Reshaping a nanobody against a bacterial sugar transporter

The target is a portion of the PTS sugar transporter subunit IIABC from Mycoplasmopsis cynos. The site combines the edge of a beta sheet with neighboring helical and loop residues.

Target sequence: MNKMKKKIEHKKNTIYQVDDLPFKISTLNSYLGVENYRVIDSKPSRLNIEIKDIAKVDLEKIKKLKGVSGIFVKSSTISIILGVYTNSVYQALNNNKRG

Starting nanobody: QVQLVESGGGLVQAGGSLRLSCAVSGRTSSITDVGWFRQAPGKEREFVAGILVLAGLTYVADSAKGRFTISRDNAKNSVYLQMDSLKPEDTALYYCAAAEEYSVDGYHKQERYDYWGQGTQVTVSS

The structures and binding effects described here are computed, and none has been measured. Residues are numbered sequentially along each chain, not by an antibody scheme. At the start, the nanobody's CDR3 loop forms backbone hydrogen bonds with a strand at target Ile71 and Val73, while CDR1 and CDR2 touch residues nearby. Each trial is compared with the working design, the best one so far.

The first trial changes Val104 to Leu in CDR3. The valine rests against target Lys63 and Ile71 and makes the backbone bond to Ile71. Predicted affinity is higher, and the swap is kept. Leucine preserves these contacts and also reaches target Leu59, so its extra length probably fills nonpolar space between helix and strand.

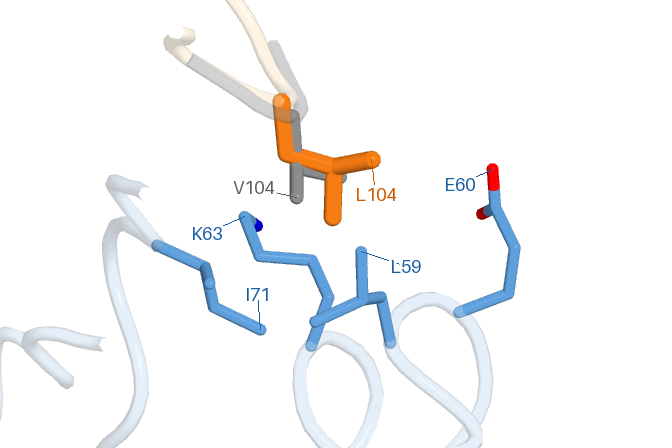
Val104 to Leu beside target Leu59, Lys63 and Ile71, with the old side chain gray, the new one orange and target residues blue. Here and below, any dashes link polar atoms that lie close in one sampled model; the text follows the consensus of the predictions, so the two can differ.

Next door, the swap is Asp105 to Phe, replacing a residue that forms a salt bridge with target Lys63. It is predicted to destabilize the complex greatly, so aspartate stays. No reliable binding arrangement emerges. Losing the charge pair may contribute in this version of the nanobody, but there are no new contacts to judge by.

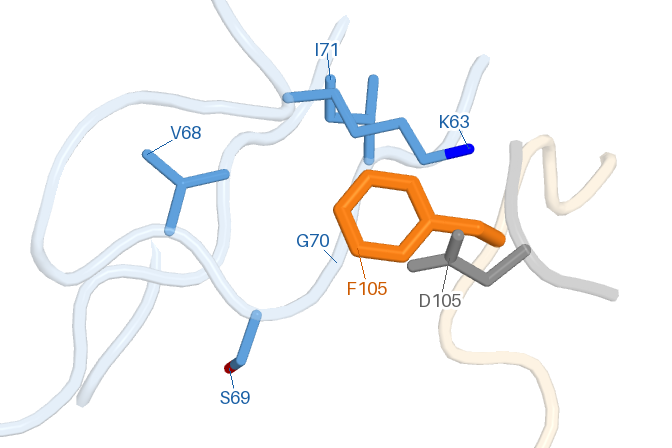
Asp105 to Phe near target Lys63, Val68 and Ile71.

In CDR1, Thr32 to His alters a residue that touches target Val73 and hydrogen bonds to the backbone of target Ser75. Predicted affinity is much lower, and the swap is dropped. The nanobody cannot be placed with confidence, perhaps because a rigid ring fits poorly where the small threonine sat.

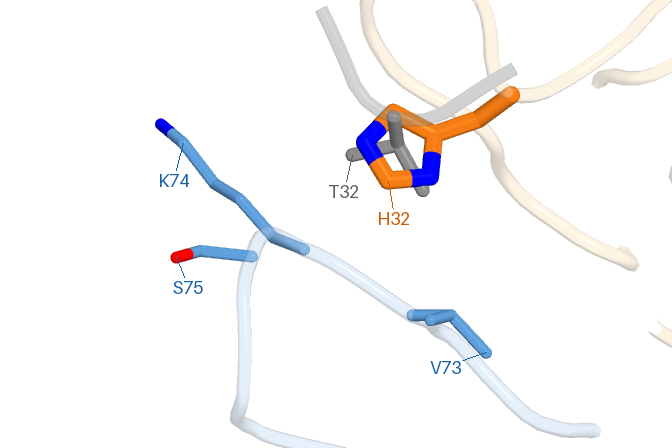
Thr32 to His beside target Val73, Lys74 and Ser75.

Tyr102 to Phe removes a hydroxyl from a CDR3 residue that lies against target Val73 and pairs with its backbone. The modelled interface improves, and Phe102 joins the working design. The contacts are unchanged and do not explain the gain, though a plain ring may suit these nonpolar surroundings better.

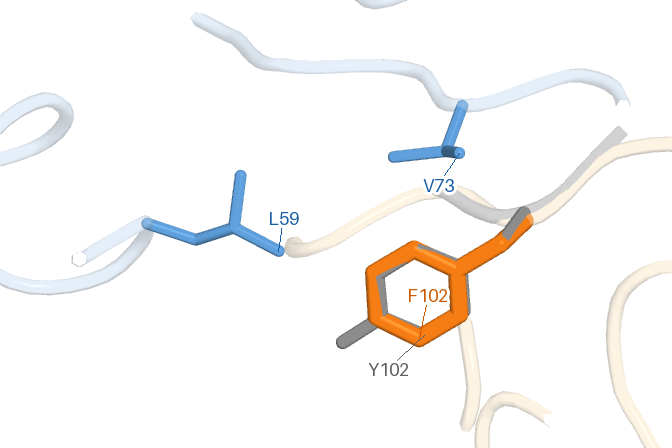
Tyr102 to Phe with target Leu59 and Val73.

With Phe102 in place, Thr32 to His is tried again, the threonine still touching target Val73 and bonding to Ser75. The swap is again expected to hurt badly and is discarded. Once more there is no dependable placement, suggesting that the difficulty lies with histidine at this position.

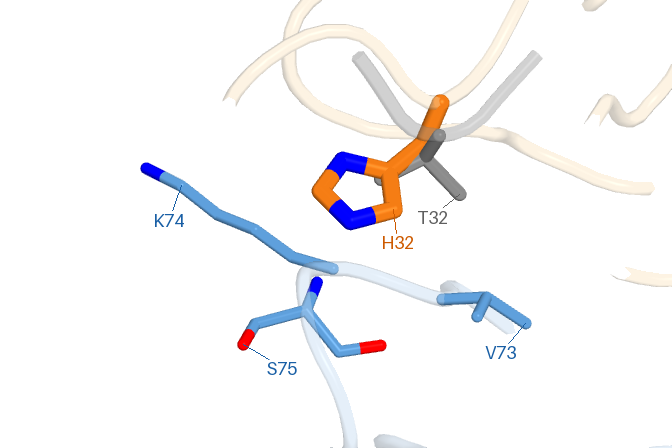
The repeated Thr32 to His swap near target Val73, Lys74 and Ser75.

The next trial changes Phe102 to Ser, where the ring covers target Val73 and the backbones pair. The modelled interface deteriorates sharply, so phenylalanine remains. Serine keeps the backbone hydrogen bond but loses the packing, which implies that the side chain supplies much of this position's value.

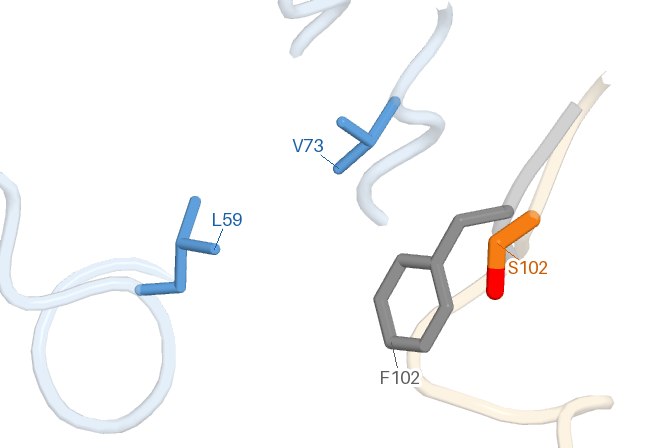
Phe102 to Ser with target Leu59 and Val73.

In CDR2, the nanobody's Ala55 touches target Ile54 and the target's own Ala55. The swap of Ala55 to Trp is predicted to stabilize the complex and is carried forward. Tryptophan contacts target Ile51, Ile54, Val73, Ser76 and Ile78 and hydrogen bonds to the backbone of Ser75, while nanobody Leu54 gains a contact with target Ser76. The broad indole ring probably fills a largely hydrophobic hollow that a methyl group could not.

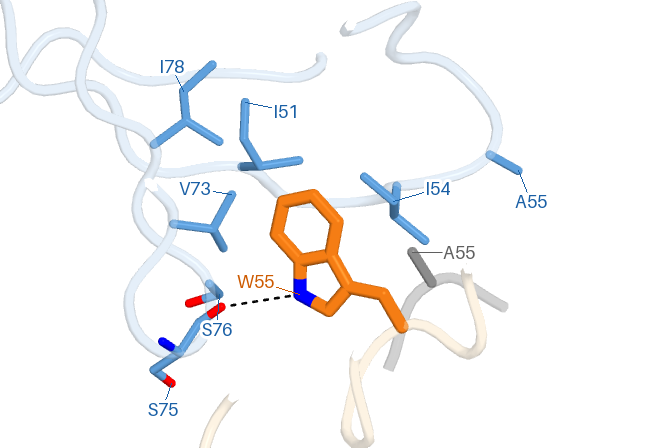
Nanobody Ala55 to Trp among target Ile51, Ile54, Val73, Ser75 and Ile78.

Phe102 to Leu puts a branched aliphatic group in place of the ring on target Val73. Predicted affinity is far lower, and the working design is unchanged. No trustworthy complex is obtained. Together with the serine result, this suggests that the position needs the size or flat face of an aromatic ring, and that hydrophobicity alone is insufficient.

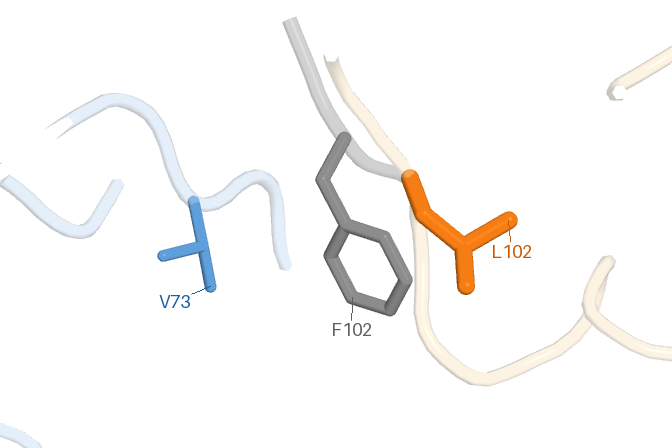
Phe102 to Leu beside target Val73.

Thr32 to Gln lengthens the CDR1 residue that meets target Val73 and bonds to Ser75. This is expected to hurt, and threonine is retained. Glutamine still bonds to the Ser75 backbone but leans on target Lys74 instead of Val73. Nanobody Leu54 also loses target Ser76, and Trp55 loses target Ile51. As with histidine, a larger side chain seems to fit poorly, here perhaps disturbing CDR2.

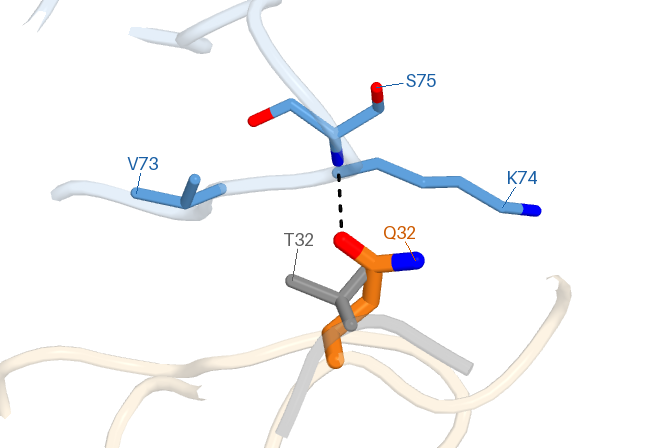
Thr32 to Gln near target Val73, Lys74 and Ser75.

Two CDR3 swaps now come together, Glu100 to Lys and Asp105 to Phe. The glutamate only grazes target Val73 and Lys74, while the aspartate holds its salt bridge with target Lys63. Predicted affinity is higher, and both enter the working design. Lys100 merely brushes target Lys74, whereas Phe105 spreads across target Lys63, Val68, Ser69, Gly70 and Ile71. Elsewhere, nanobody Leu52 gains target Val73, and Trp55 trades target Ile51 for Val57 and Leu59. Nanobody Thr32 loses its hydrogen bond, and Leu54 its contact with target Ser76.

The ring's broad contact may compensate for the lost salt bridge. Yet Asp105 to Phe fared very poorly alone, before Phe102 and Trp55 were present. Either those residues or Lys100 could account for the difference, so neither swap in the pair can be credited separately.

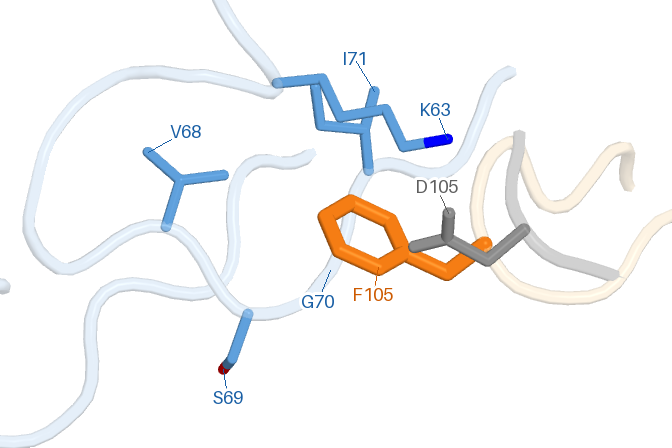
Asp105 to Phe, one of the paired swaps, with target Lys63, Val68, Ser69, Gly70 and Ile71.

Leu57 to Ile moves the branch point of a CDR2 side chain that skims target Leu59. Predicted affinity is essentially unchanged, so leucine stays. Isoleucine makes the same glancing contact, probably too slight for its shape to matter.

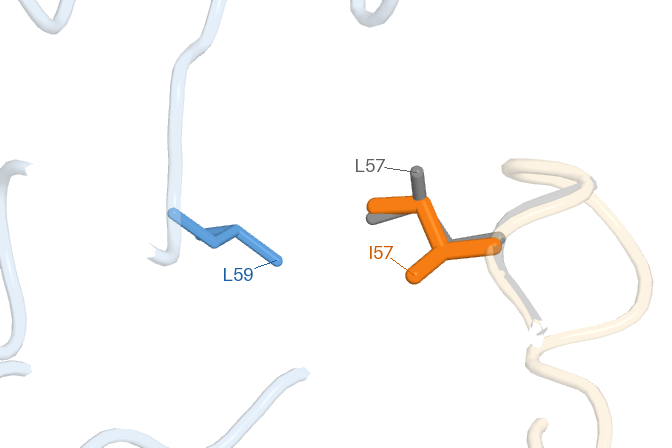
Nanobody Leu57 to Ile near target Leu59.

Ala99 to Gly removes a methyl group from a CDR3 residue with no lasting target contact. The modelled interface neither improves nor deteriorates appreciably, and alanine is kept. Glycine makes no steady contact either, consistent with a position outside the binding surface.

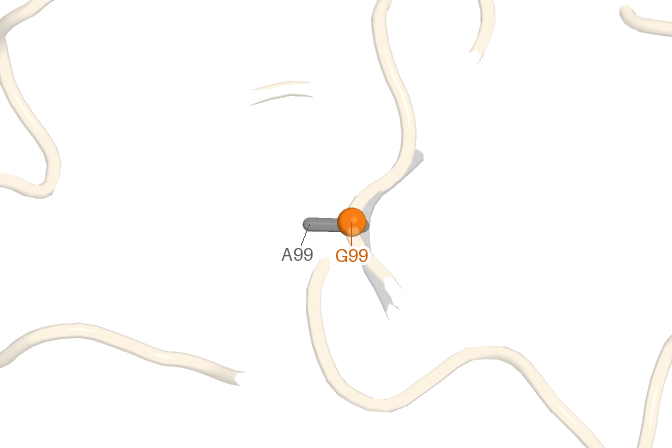
Ala99 to Gly, with no target residue close enough to show.

Glu101 to Asp shortens a CDR3 side chain that now forms a salt bridge with target Arg46 and rests on target Phe72. The swap is predicted to destabilize the complex severely and is rejected. Aspartate gives up both contacts and pairs with target Lys74, while nanobody Tyr59 gains a hydrogen bond to target Glu60. Since the charge is the same, glutamate's extra reach is the likely advantage.

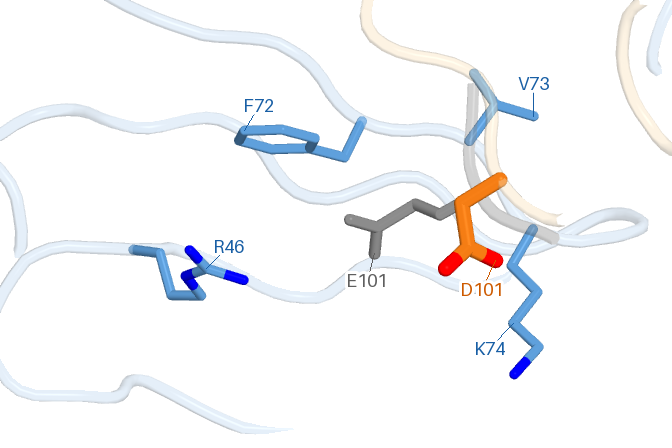
Glu101 to Asp with target Arg46, Phe72 and Lys74.

Leu104 to Ile reshapes the residue touching target Leu59, Lys63 and Ile71. Predicted affinity is lower, so leucine remains. Isoleucine keeps those partners and the backbone bond, but neighboring Phe105 loses target Val68 and Ile71. Like the original valine, isoleucine branches close to the backbone, a shape that may seat this part of the loop less well.

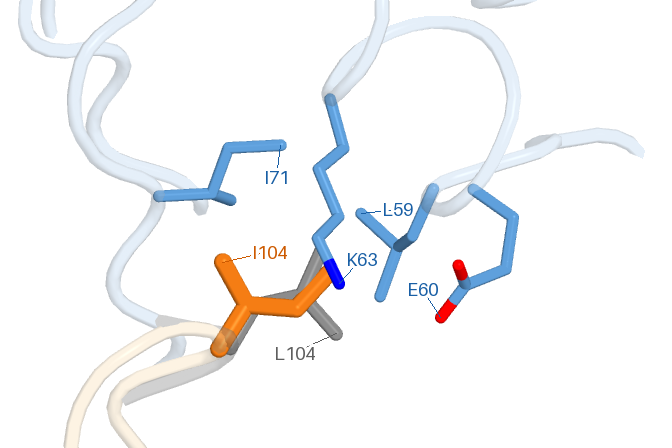
Leu104 to Ile beside target Leu59, Lys63 and Ile71.

Phe105 to Tyr adds a hydroxyl to the ring lying across target Lys63 and Val68 through Ile71. The modelled interface deteriorates, and the swap is set aside. Tyrosine hydrogen bonds to the backbones of target Lys63 and Val68 but no longer packs against Val68. Nanobody Thr32 regains its bond to target Ser75, while Leu54 loses contact with that serine. The added hydrogen bonds may not repay the lost packing and the cost of taking a hydroxyl out of water.

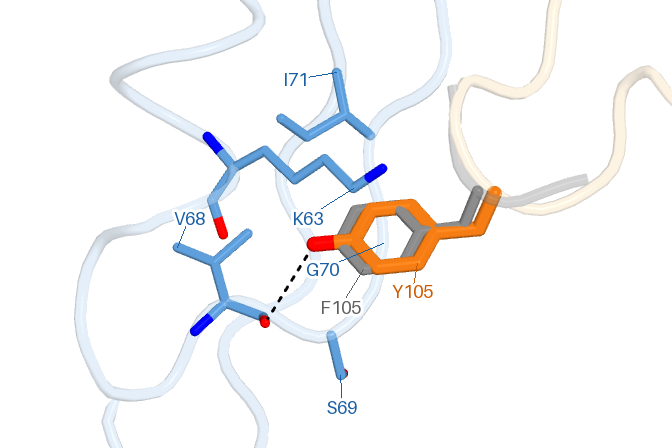
Phe105 to Tyr near target Lys63, Val68 and Ile71.

Another trial pairs Phe102 to Tyr with Ser103 to Tyr. The phenylalanine covers and bonds to target Val73, and the serine touches target Phe72. Together the swaps are expected to hurt greatly, and neither is adopted. The bound arrangement is too uncertain to read. Tyrosine at 102 was compatible with the starting complex, so crowding at 103 is plausible, but the two effects are not separated.

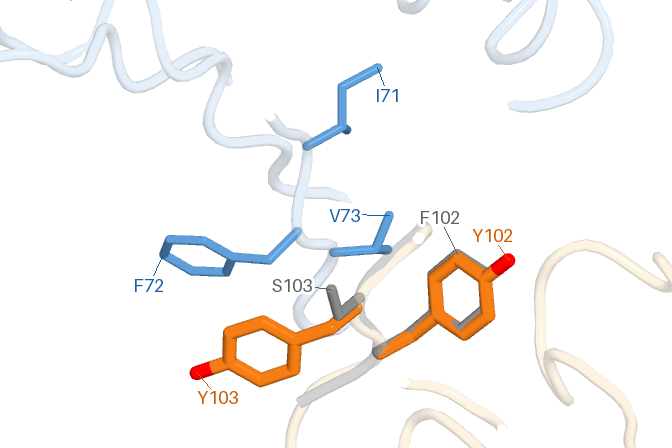
Phe102 to Tyr and Ser103 to Tyr along target Ile71, Phe72 and Val73.

The best design overall carries Ala55 to Trp, Glu100 to Lys, Tyr102 to Phe, Val104 to Leu and Asp105 to Phe. Its predicted affinity is far higher than that of the starting nanobody, and its interface is modelled with confidence.

Final sequence: QVQLVESGGGLVQAGGSLRLSCAVSGRTSSITDVGWFRQAPGKEREFVAGILVLWGLTYVADSAKGRFTISRDNAKNSVYLQMDSLKPEDTALYYCAAAKEFSLFGYHKQERYDYWGQGTQVTVSS

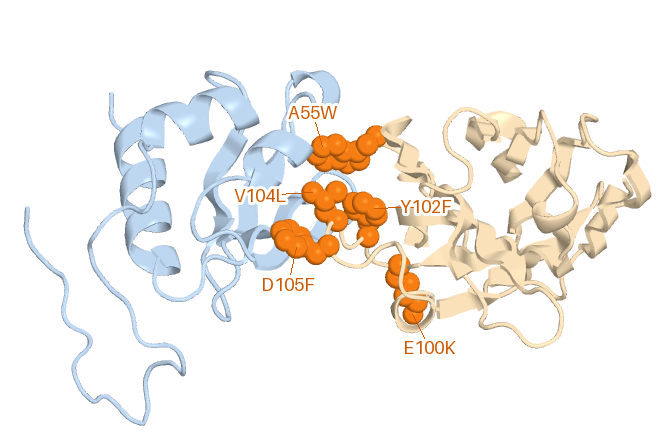
The whole final complex, with the target pale blue, the nanobody pale orange and side chains that differ from the start as orange spheres.

Against this target, the predictions favor a CDR3 whose backbone pairs with the strand at target Ile71 and Val73, surrounded by well-fitted nonpolar side chains. On the nanobody, that means phenylalanine at 102, leucine at 104 and a large tryptophan at 55 spanning helical and strand residues. Phenylalanine at 105 is preferred to tyrosine, but is supported only in the company of Trp55, Lys100 and Phe102. Position 101 favors a glutamate long enough to reach target Arg46 and Phe72, and position 32 a compact threonine.

The predictions argue against larger residues at 32, a shorter acid at 101, nonaromatic residues at 102, branching near the backbone at 104 and ring hydroxyls at 102 or 105. Bulk at 103 is suspect, though untested alone, while the conservative swaps at 57 and 99 make little difference.